Side-chain swaps in a minibinder against a YgaB-like protein

The starting design was a 68-residue minibinder with two helices, and its target was a largely helical YgaB-like protein from Bacillales, or possibly one domain of it. In the modelled complex, the binder had no well-defined position on the target. All structures and binding outcomes here were predicted by computer, and none came from an experiment.

Target sequence: MDKETQEYRKFLEDQLEWCKKQDHILEEIEDKLYEMKEIAECALANDVNTDEIERLNHQMDNLKKEIQYLEKQIHAVVH

Starting binder: MRERLERAGAMAVQFAADLRSVPDRPEHAEGDGERERARSALREEIAVNDRLLRRVESARRELRRRAA

Structure prediction before any mutation:
């Protein structure tokens, strides 16, 4: 197997690994988006009081922070 | 091909930025008018969230297709 074939195989393997990493990060983001959607739908379906609104806002803020962290991983992993 | 993968990443970045643009809910969402505005903002959050979920699912589908 010549050197050009070995370099092409390594390039493909690197690209596959990159795709798997990106998909995993996006999966985590998708899961958190579904969680946020459920919180919002629950709050809309129920006439929640001020105390419950504050708790739900705290949960939403935490999920937004986690998504921001995951977003930075997407930007930092580039081949 | 690389441009499409970078576009998928850019879509996720745009998604996070769009999510931050959803109005923060005030702690004083009391009163009839304020309650109506809070519910309207919440409906907007749900609509934005649905659009973002579609974008993420599309980006994931593209990534998985290339990994297969």
């Amino acid at each position: 197997m010549d050197k050009e074939t070995q370099e092409y195989r390594k390039f493909l393997e690197d690209q596959l690994e990159w795709c798997k990493k990106q998909d995993h990060i996006l999966e985590e983001i998708e899961d958190k988006l579904y969680e946020m959607k459920e919180i919002a739908e629950c709050a809309l379906a129920n006439d929640v009081n001020t105390d419950e609104i504050e708790r739900l806002n705290h949960q939403m803020d935490n999920l937004k922070k986690e998504i921001q962290y995951l977003e930075k991983q997407i930007h930092a992993v580039v081949h | 091909m690389r441009e499409r993968l970078e576009r998928a990443g850019a879509m996720a970045v745009q998604f996070a930025a769009d999510l931050r643009s959803v109005p923060d809910r005030p702690e004083h969402a009391e009163g009839d008018g304020e309650r109506e505005r809070a519910r309207s903002a919440l409906r907007e959050e749900i609509a934005v969230n649905d659009r973002l979920l579609r974008r993420v699912e599309s980006a994931r589908r593209e990534l998985r297709r290339r990994a297969a």

Each step made one swap in the baseline, meaning the best design up to that point, and compared the variant with it. A swap was carried forward only if it ranked higher.

Step 1. L63I exchanged a leucine in the binder's second helix for its isomer. With the starting placement uncertain, Leu63 had no contacts that could be assigned. Upon this swap, the complex was predicted to form about as readily as before. The variant had no reliable placement either, so rearranging this side chain was apparently too little to settle the binder. Leucine stayed.

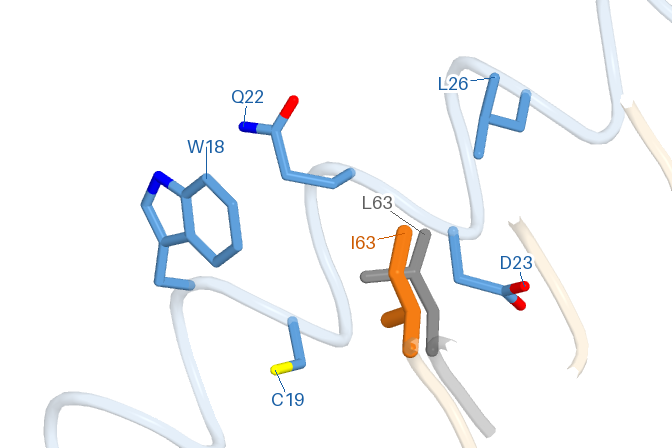
L63I near target Trp18, Cys19, Gln22 and Asp23, with the old side chain in gray, the new one in orange and target residues in blue. Dashes in these pictures mark polar contacts in a single prediction; the text follows the consensus of the predictions, so the two can differ.

Step 2. R2W put a large aromatic ring at the start of the binder's first helix, where Arg2 likewise had no assignable partner. The swap left computed affinity essentially as it was, and it was set aside. The binder's position remained uncertain, giving no sign that the tryptophan had found a surface to cover.

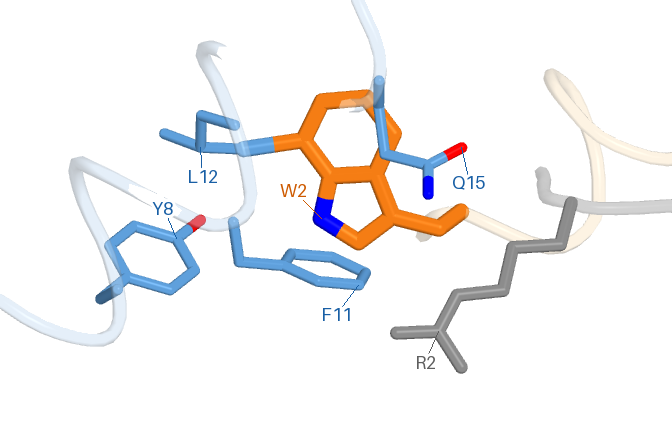
R2W near target Tyr8, Phe11, Leu12 and Gln15, with the old binder laid onto the new pose.

Step 3. A16K replaced the binder's small Ala16, a first-helix residue with no defined contacts, with a long, positively charged side chain. The variant was modelled to associate with the target about as readily as the baseline. Lys16 lay against target Glu71, but an identifiable contact did not amount to a better design, and alanine was retained.

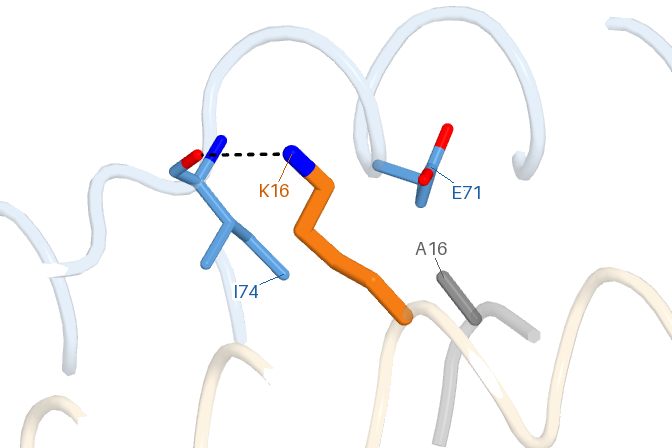
A16K beside target Glu71 and Ile74, with the old binder superimposed on the new pose.

Step 4. R2E reversed the charge of the binder's Arg2, which still had no known partner. When it was introduced into the baseline, predicted binding held steady. Glu2 made no consistent contact with the target and was not kept. Since arginine, tryptophan and glutamate ranked alike, this position probably contributed little in the starting design.

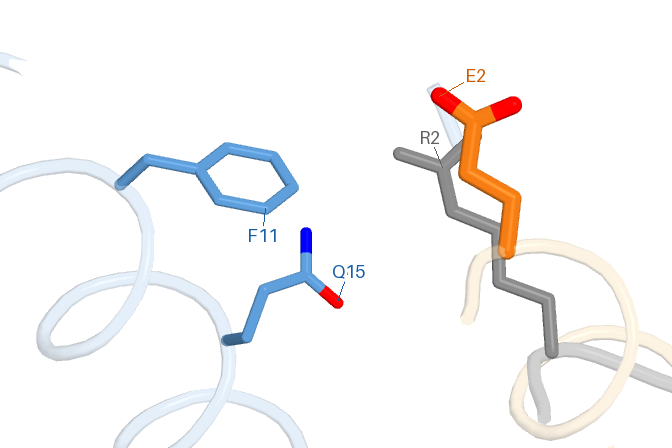
R2E shown with target Phe11 and Gln15.

Step 5. P26L replaced Pro26, late in the binder's first helix and without assignable contacts. In this variant, predicted recognition of the target was improved, and it became the baseline. Leu26 rested on target Ala43 and Leu44, and the binder now had a definable position. Proline lacks the backbone amide hydrogen used in helical hydrogen bonding, so leucine may have steadied the helix as well as supplying a nonpolar contact.

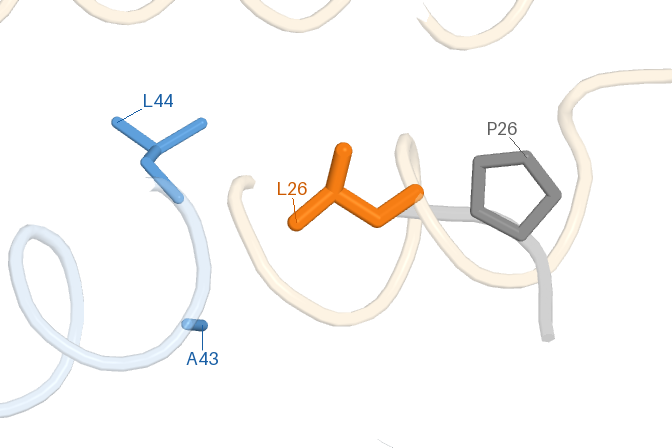
P26L beside target Ala43 and Leu44, with the old binder overlaid on the new pose.

Step 6. R60W changed Arg60 in the binder's second helix, which formed salt bridges with target Asp23 and Glu30 and lay along Leu26 and Glu27 of the target. Upon this swap, the complex was predicted to form far less readily, and the binder could no longer be placed with confidence. The likely cause was the loss of a positive charge between acidic residues, perhaps compounded by the rigid bulk of tryptophan. The swap was dropped.

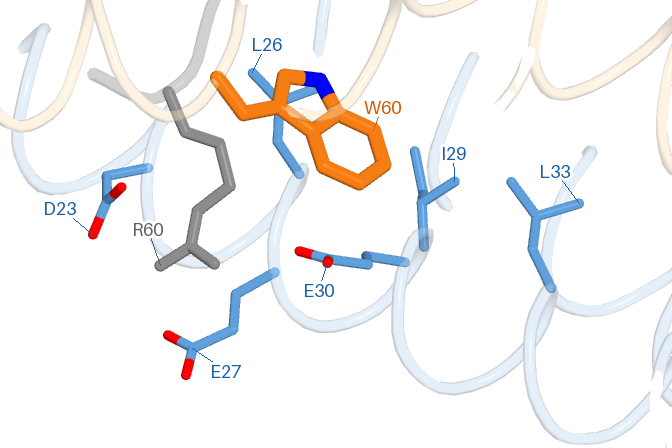
R60W among target Asp23, Leu26, Glu27 and Glu30.

Step 7. L42R introduced a charge at the binder's Leu42, a second-helix residue that touched target Leu44. It left predicted affinity about the same and was not adopted. Arg42 contacted target Ala43 and Leu44 and hydrogen-bonded to the Ala43 backbone. The binder also shifted, its first helix gaining contacts with target Lys64, Ile67 and Glu71 while losing others with Gln22, Leu33 and His75. These gains and losses may have cancelled.

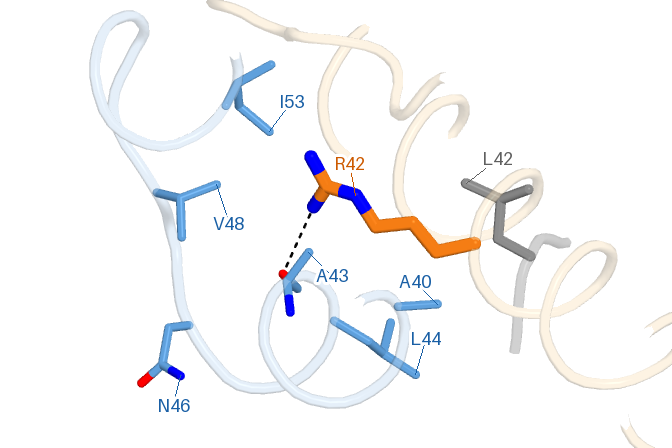
L42R near target Ala40, Ala43, Leu44 and Asn46.

Step 8. R60Y placed tyrosine where the binder's Arg60 bridged target Asp23 and Glu30. The variant was computed to associate far less readily than the baseline and was discarded. No dependable placement emerged. Tyrosine's hydroxyl can donate a hydrogen bond to a carboxylate, but that was apparently no substitute for a charged group able to reach both acids.

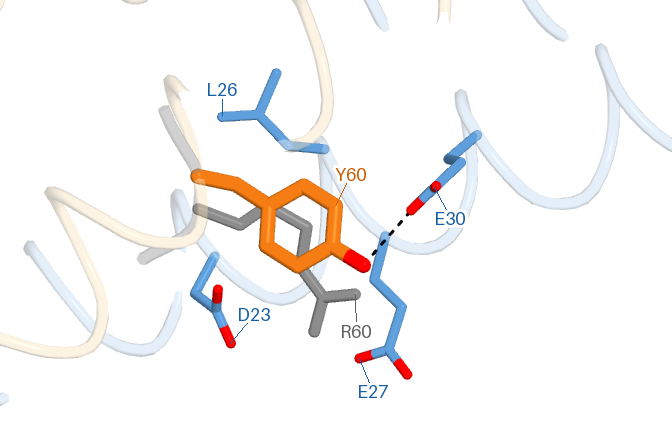
R60Y with target Asp23, Leu26, Glu27 and Glu30.

Step 9. R60F replaced the same salt-bridging arginine with a wholly nonpolar ring. When it was introduced, modelled binding declined. Phe60 sat against target Leu26, Ile29 and Glu30. Elsewhere the binder gained contacts with target Tyr34, Leu44 and Ile74, while its Leu63 lost target Cys19 and Gln22 and its Ile46 lost target Lys37. The new packing seemingly could not repay the missing salt bridges, and the baseline stood.

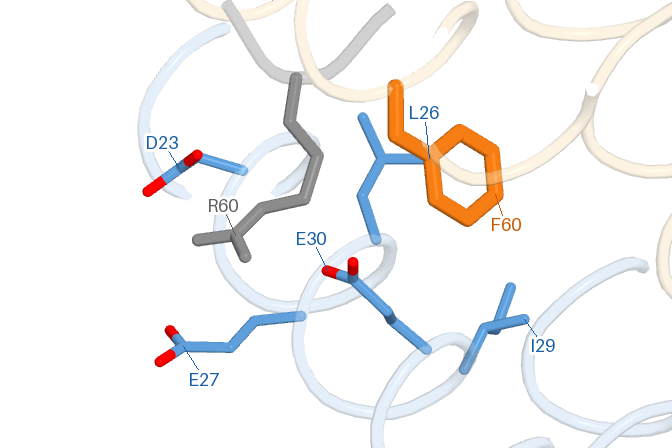
R60F beside target Asp23, Leu26, Ile29 and Glu30.

Step 10. R60I substituted a smaller, branched hydrocarbon for the binder's Arg60 and its links to target Asp23 and Glu30. In this variant, predicted recognition was poorer than in the baseline. Ile60 touched target Leu26 and Glu30, binder Ile46 reached target Leu44, and binder Arg64 gained a salt bridge with target Glu27. Because a compact replacement also lost ground, missing charge explained the results at this position better than bulk alone. Arginine remained.

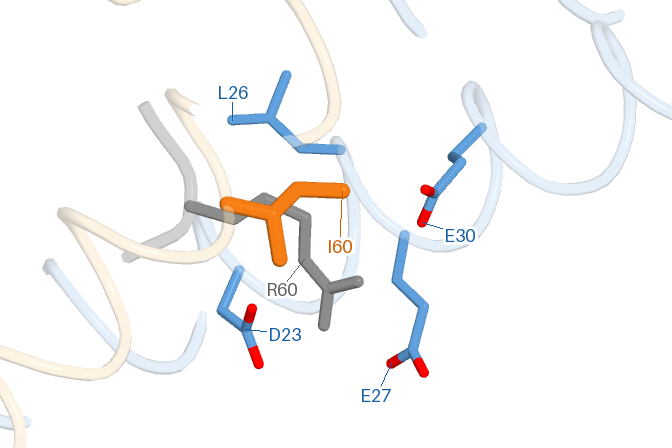
R60I near target Asp23, Leu26, Glu27 and Glu30.

Step 11. L63Q put a polar amide in place of the binder's Leu63, which in the current baseline lay against target Cys19, Gln22 and Asp23. Upon this swap, the complex was expected to form less readily, so leucine was kept. The variant's placement became uncertain. Leucine probably helped hold this end of the second helix through nonpolar packing, whereas glutamine is costly to bury without hydrogen-bond partners.

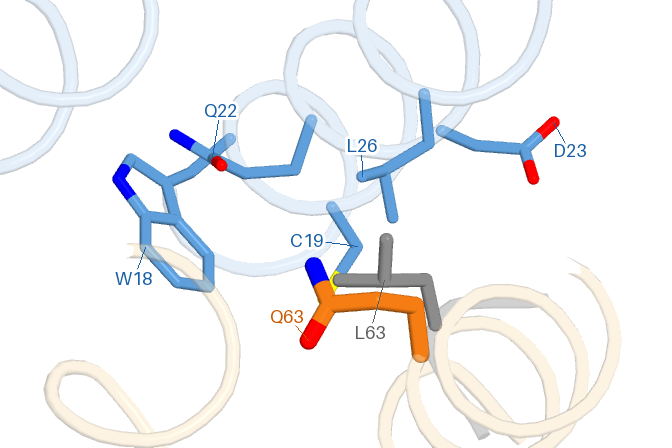
L63Q among target Trp18, Cys19, Gln22 and Asp23.

Step 12. L5V shortened the binder's Leu5, which touched target Trp18 and Gln22 from early in the first helix. The swap greatly improved predicted affinity and joined P26L in the baseline. Val5 kept both partners and added target Leu26 and Ile74. Binder Arg2 also came against target Trp18, and binder Glu57 hydrogen-bonded to target Tyr34. A smaller side chain touching more of the target suggested that valine let the helix seat more closely.

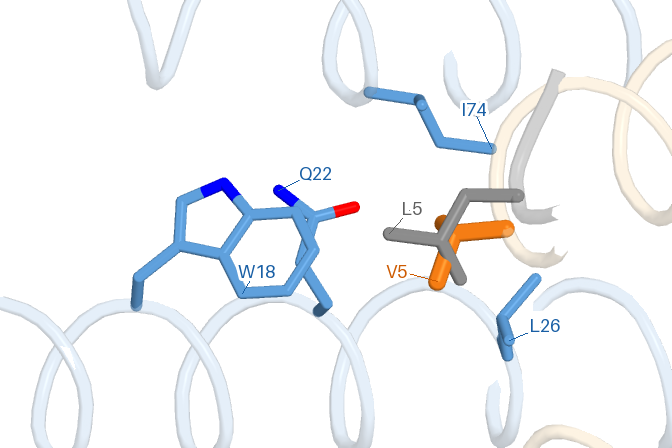
L5V with target Trp18, Gln22, Leu26 and Ile74.

Step 13. P23M replaced the binder's Pro23, a first-helix residue in contact with target Leu56 and Met60. The variant was predicted to associate far more readily than the baseline and took its place. Met23 retained those contacts and extended to target Ala43 and Asn57, while binder Leu26 gave up its own contact with Ala43. The long, flexible methionine probably filled this mostly nonpolar site better, and removing proline may also have favored the helix.

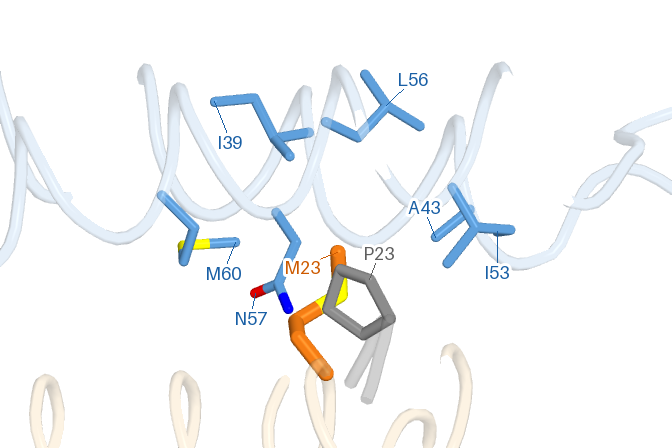
P23M among target Ala43, Leu56, Asn57 and Met60.

Step 14. N49L removed the amide of the binder's Asn49, which hydrogen-bonded from the second helix to the backbone of target Leu33. When the swap entered the baseline, computed binding held steady, so it was not carried on. Leu49 lay against target Leu33 and Lys37, and binder Val13 reached target Ile67, but binder Ile46, Leu53 and Val56 lost contacts. The added packing may simply have offset what was given up.

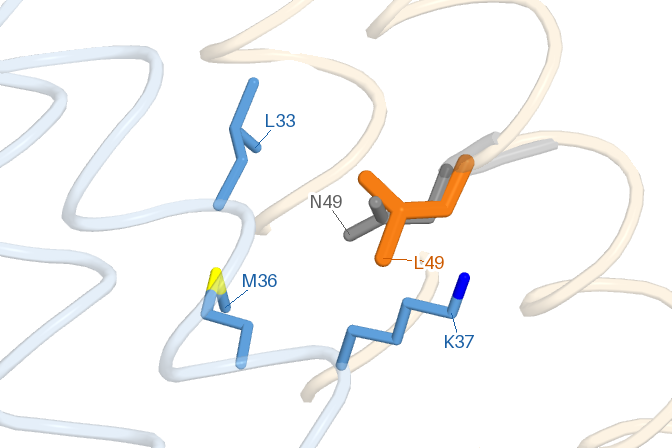
N49L beside target Leu33, Met36 and Lys37.

Step 15. A59V enlarged Ala59 in the binder's second helix, which only grazed target Leu26. In this variant, modelled recognition was about equal to that of the baseline, and alanine stayed. Val59 made fuller contact with target Leu26, but binder Val56 lost its hold on that residue. One side chain appeared to take over its neighbor's job with no net benefit.

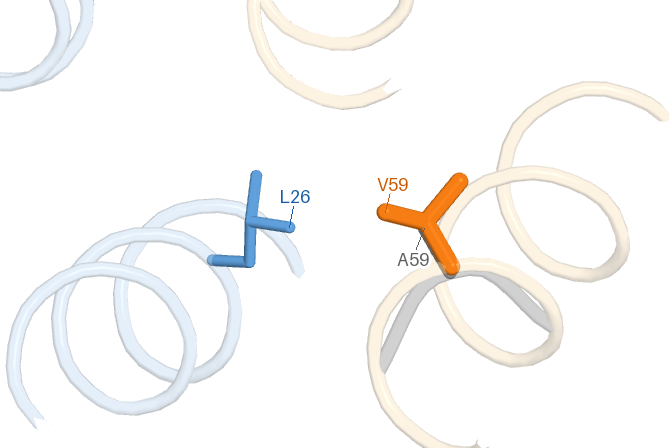
A59V next to target Leu26.

Step 16. R43V put a short nonpolar side chain at the binder's Arg43, which leaned on target Leu44 from the second helix. Upon this swap, the complex was predicted to form about as readily, leaving the baseline unchanged. Val43 touched the same leucine, and binder Asn49 gained packing against target Leu33. Unlike the binder's Arg60, this arginine had no salt bridge to the target, which may be why its charge was dispensable.

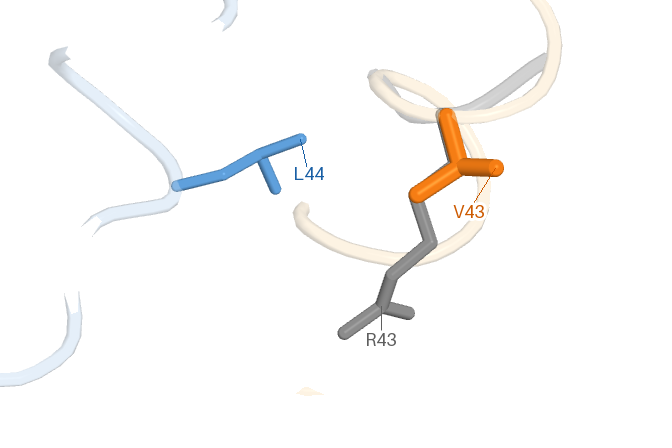
R43V alongside target Leu44.

Step 17. M23R brought a positive charge to the binder's Met23, which nestled among target Ala43, Leu56, Asn57 and Met60. The swap weakened predicted affinity and was rejected. Arg23 hydrogen-bonded to Asn57 and still touched Met60, but no longer met Ala43 or Leu56. The binder gained some packing elsewhere, while its Arg20 lost target Lys64 and its Glu27 lost target Ile53. A polar contact was probably a poor trade for covering the nonpolar part of this site.

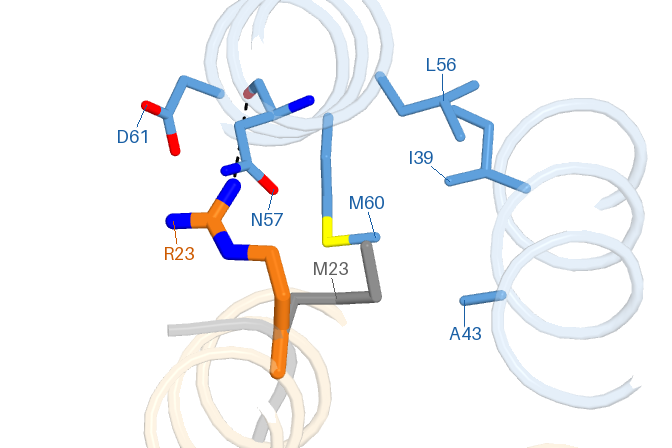
M23R near target Ala43, Leu56, Asn57, Met60 and Asp61.

The best design overall carried L5V, P23M and P26L. It ranked far above the start in predicted binding, and its interface was modelled with confidence.

Final binder: MRERVERAGAMAVQFAADLRSVMDRLEHAEGDGERERARSALREEIAVNDRLLRRVESARRELRRRAA

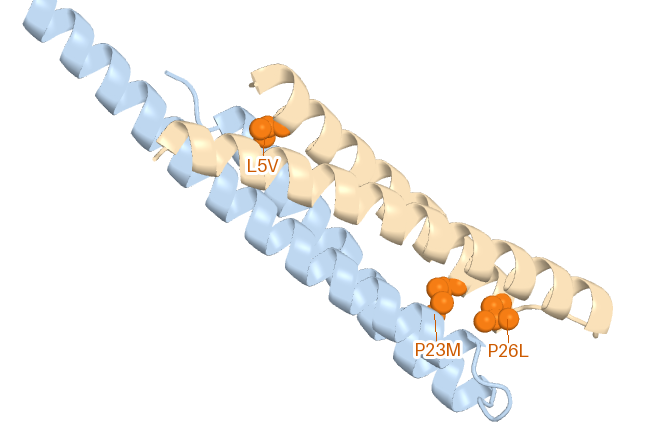
The whole final complex, with the target in pale blue, the binder in pale orange and the side chains changed by L5V, P23M and P26L as orange spheres.

The predictions favored a binder that laid both helices along the target, with well-fitted nonpolar side chains toward each end of the first. Binder position 5 did better with valine than leucine, sitting in the final complex against target Gln22, Leu26 and Ile74. Position 23 favored methionine over proline or arginine in the site formed by target Ala43, Leu56, Asn57 and Met60. Position 26 favored leucine over proline, although its partner had changed to target Ile53 by the end. Between these ends, binder Phe15, Ala16 and Leu19 covered target Leu33, Met36 and Met60, and binder Arg20 paired with target Asp61, though the value of those contacts was not isolated.

On the binder's second helix, the predictions favored arginine at position 60, bridging target Asp23 and Glu30, and a nonpolar side chain at position 63, near target Trp18 and Cys19. Binder positions 42, 43, 49 and 59 each tolerated the one alternative tried, without benefit. The choices to avoid, as modelled, were proline at 23 or 26, arginine at 23, an aromatic or aliphatic replacement at 60, and glutamine at 63.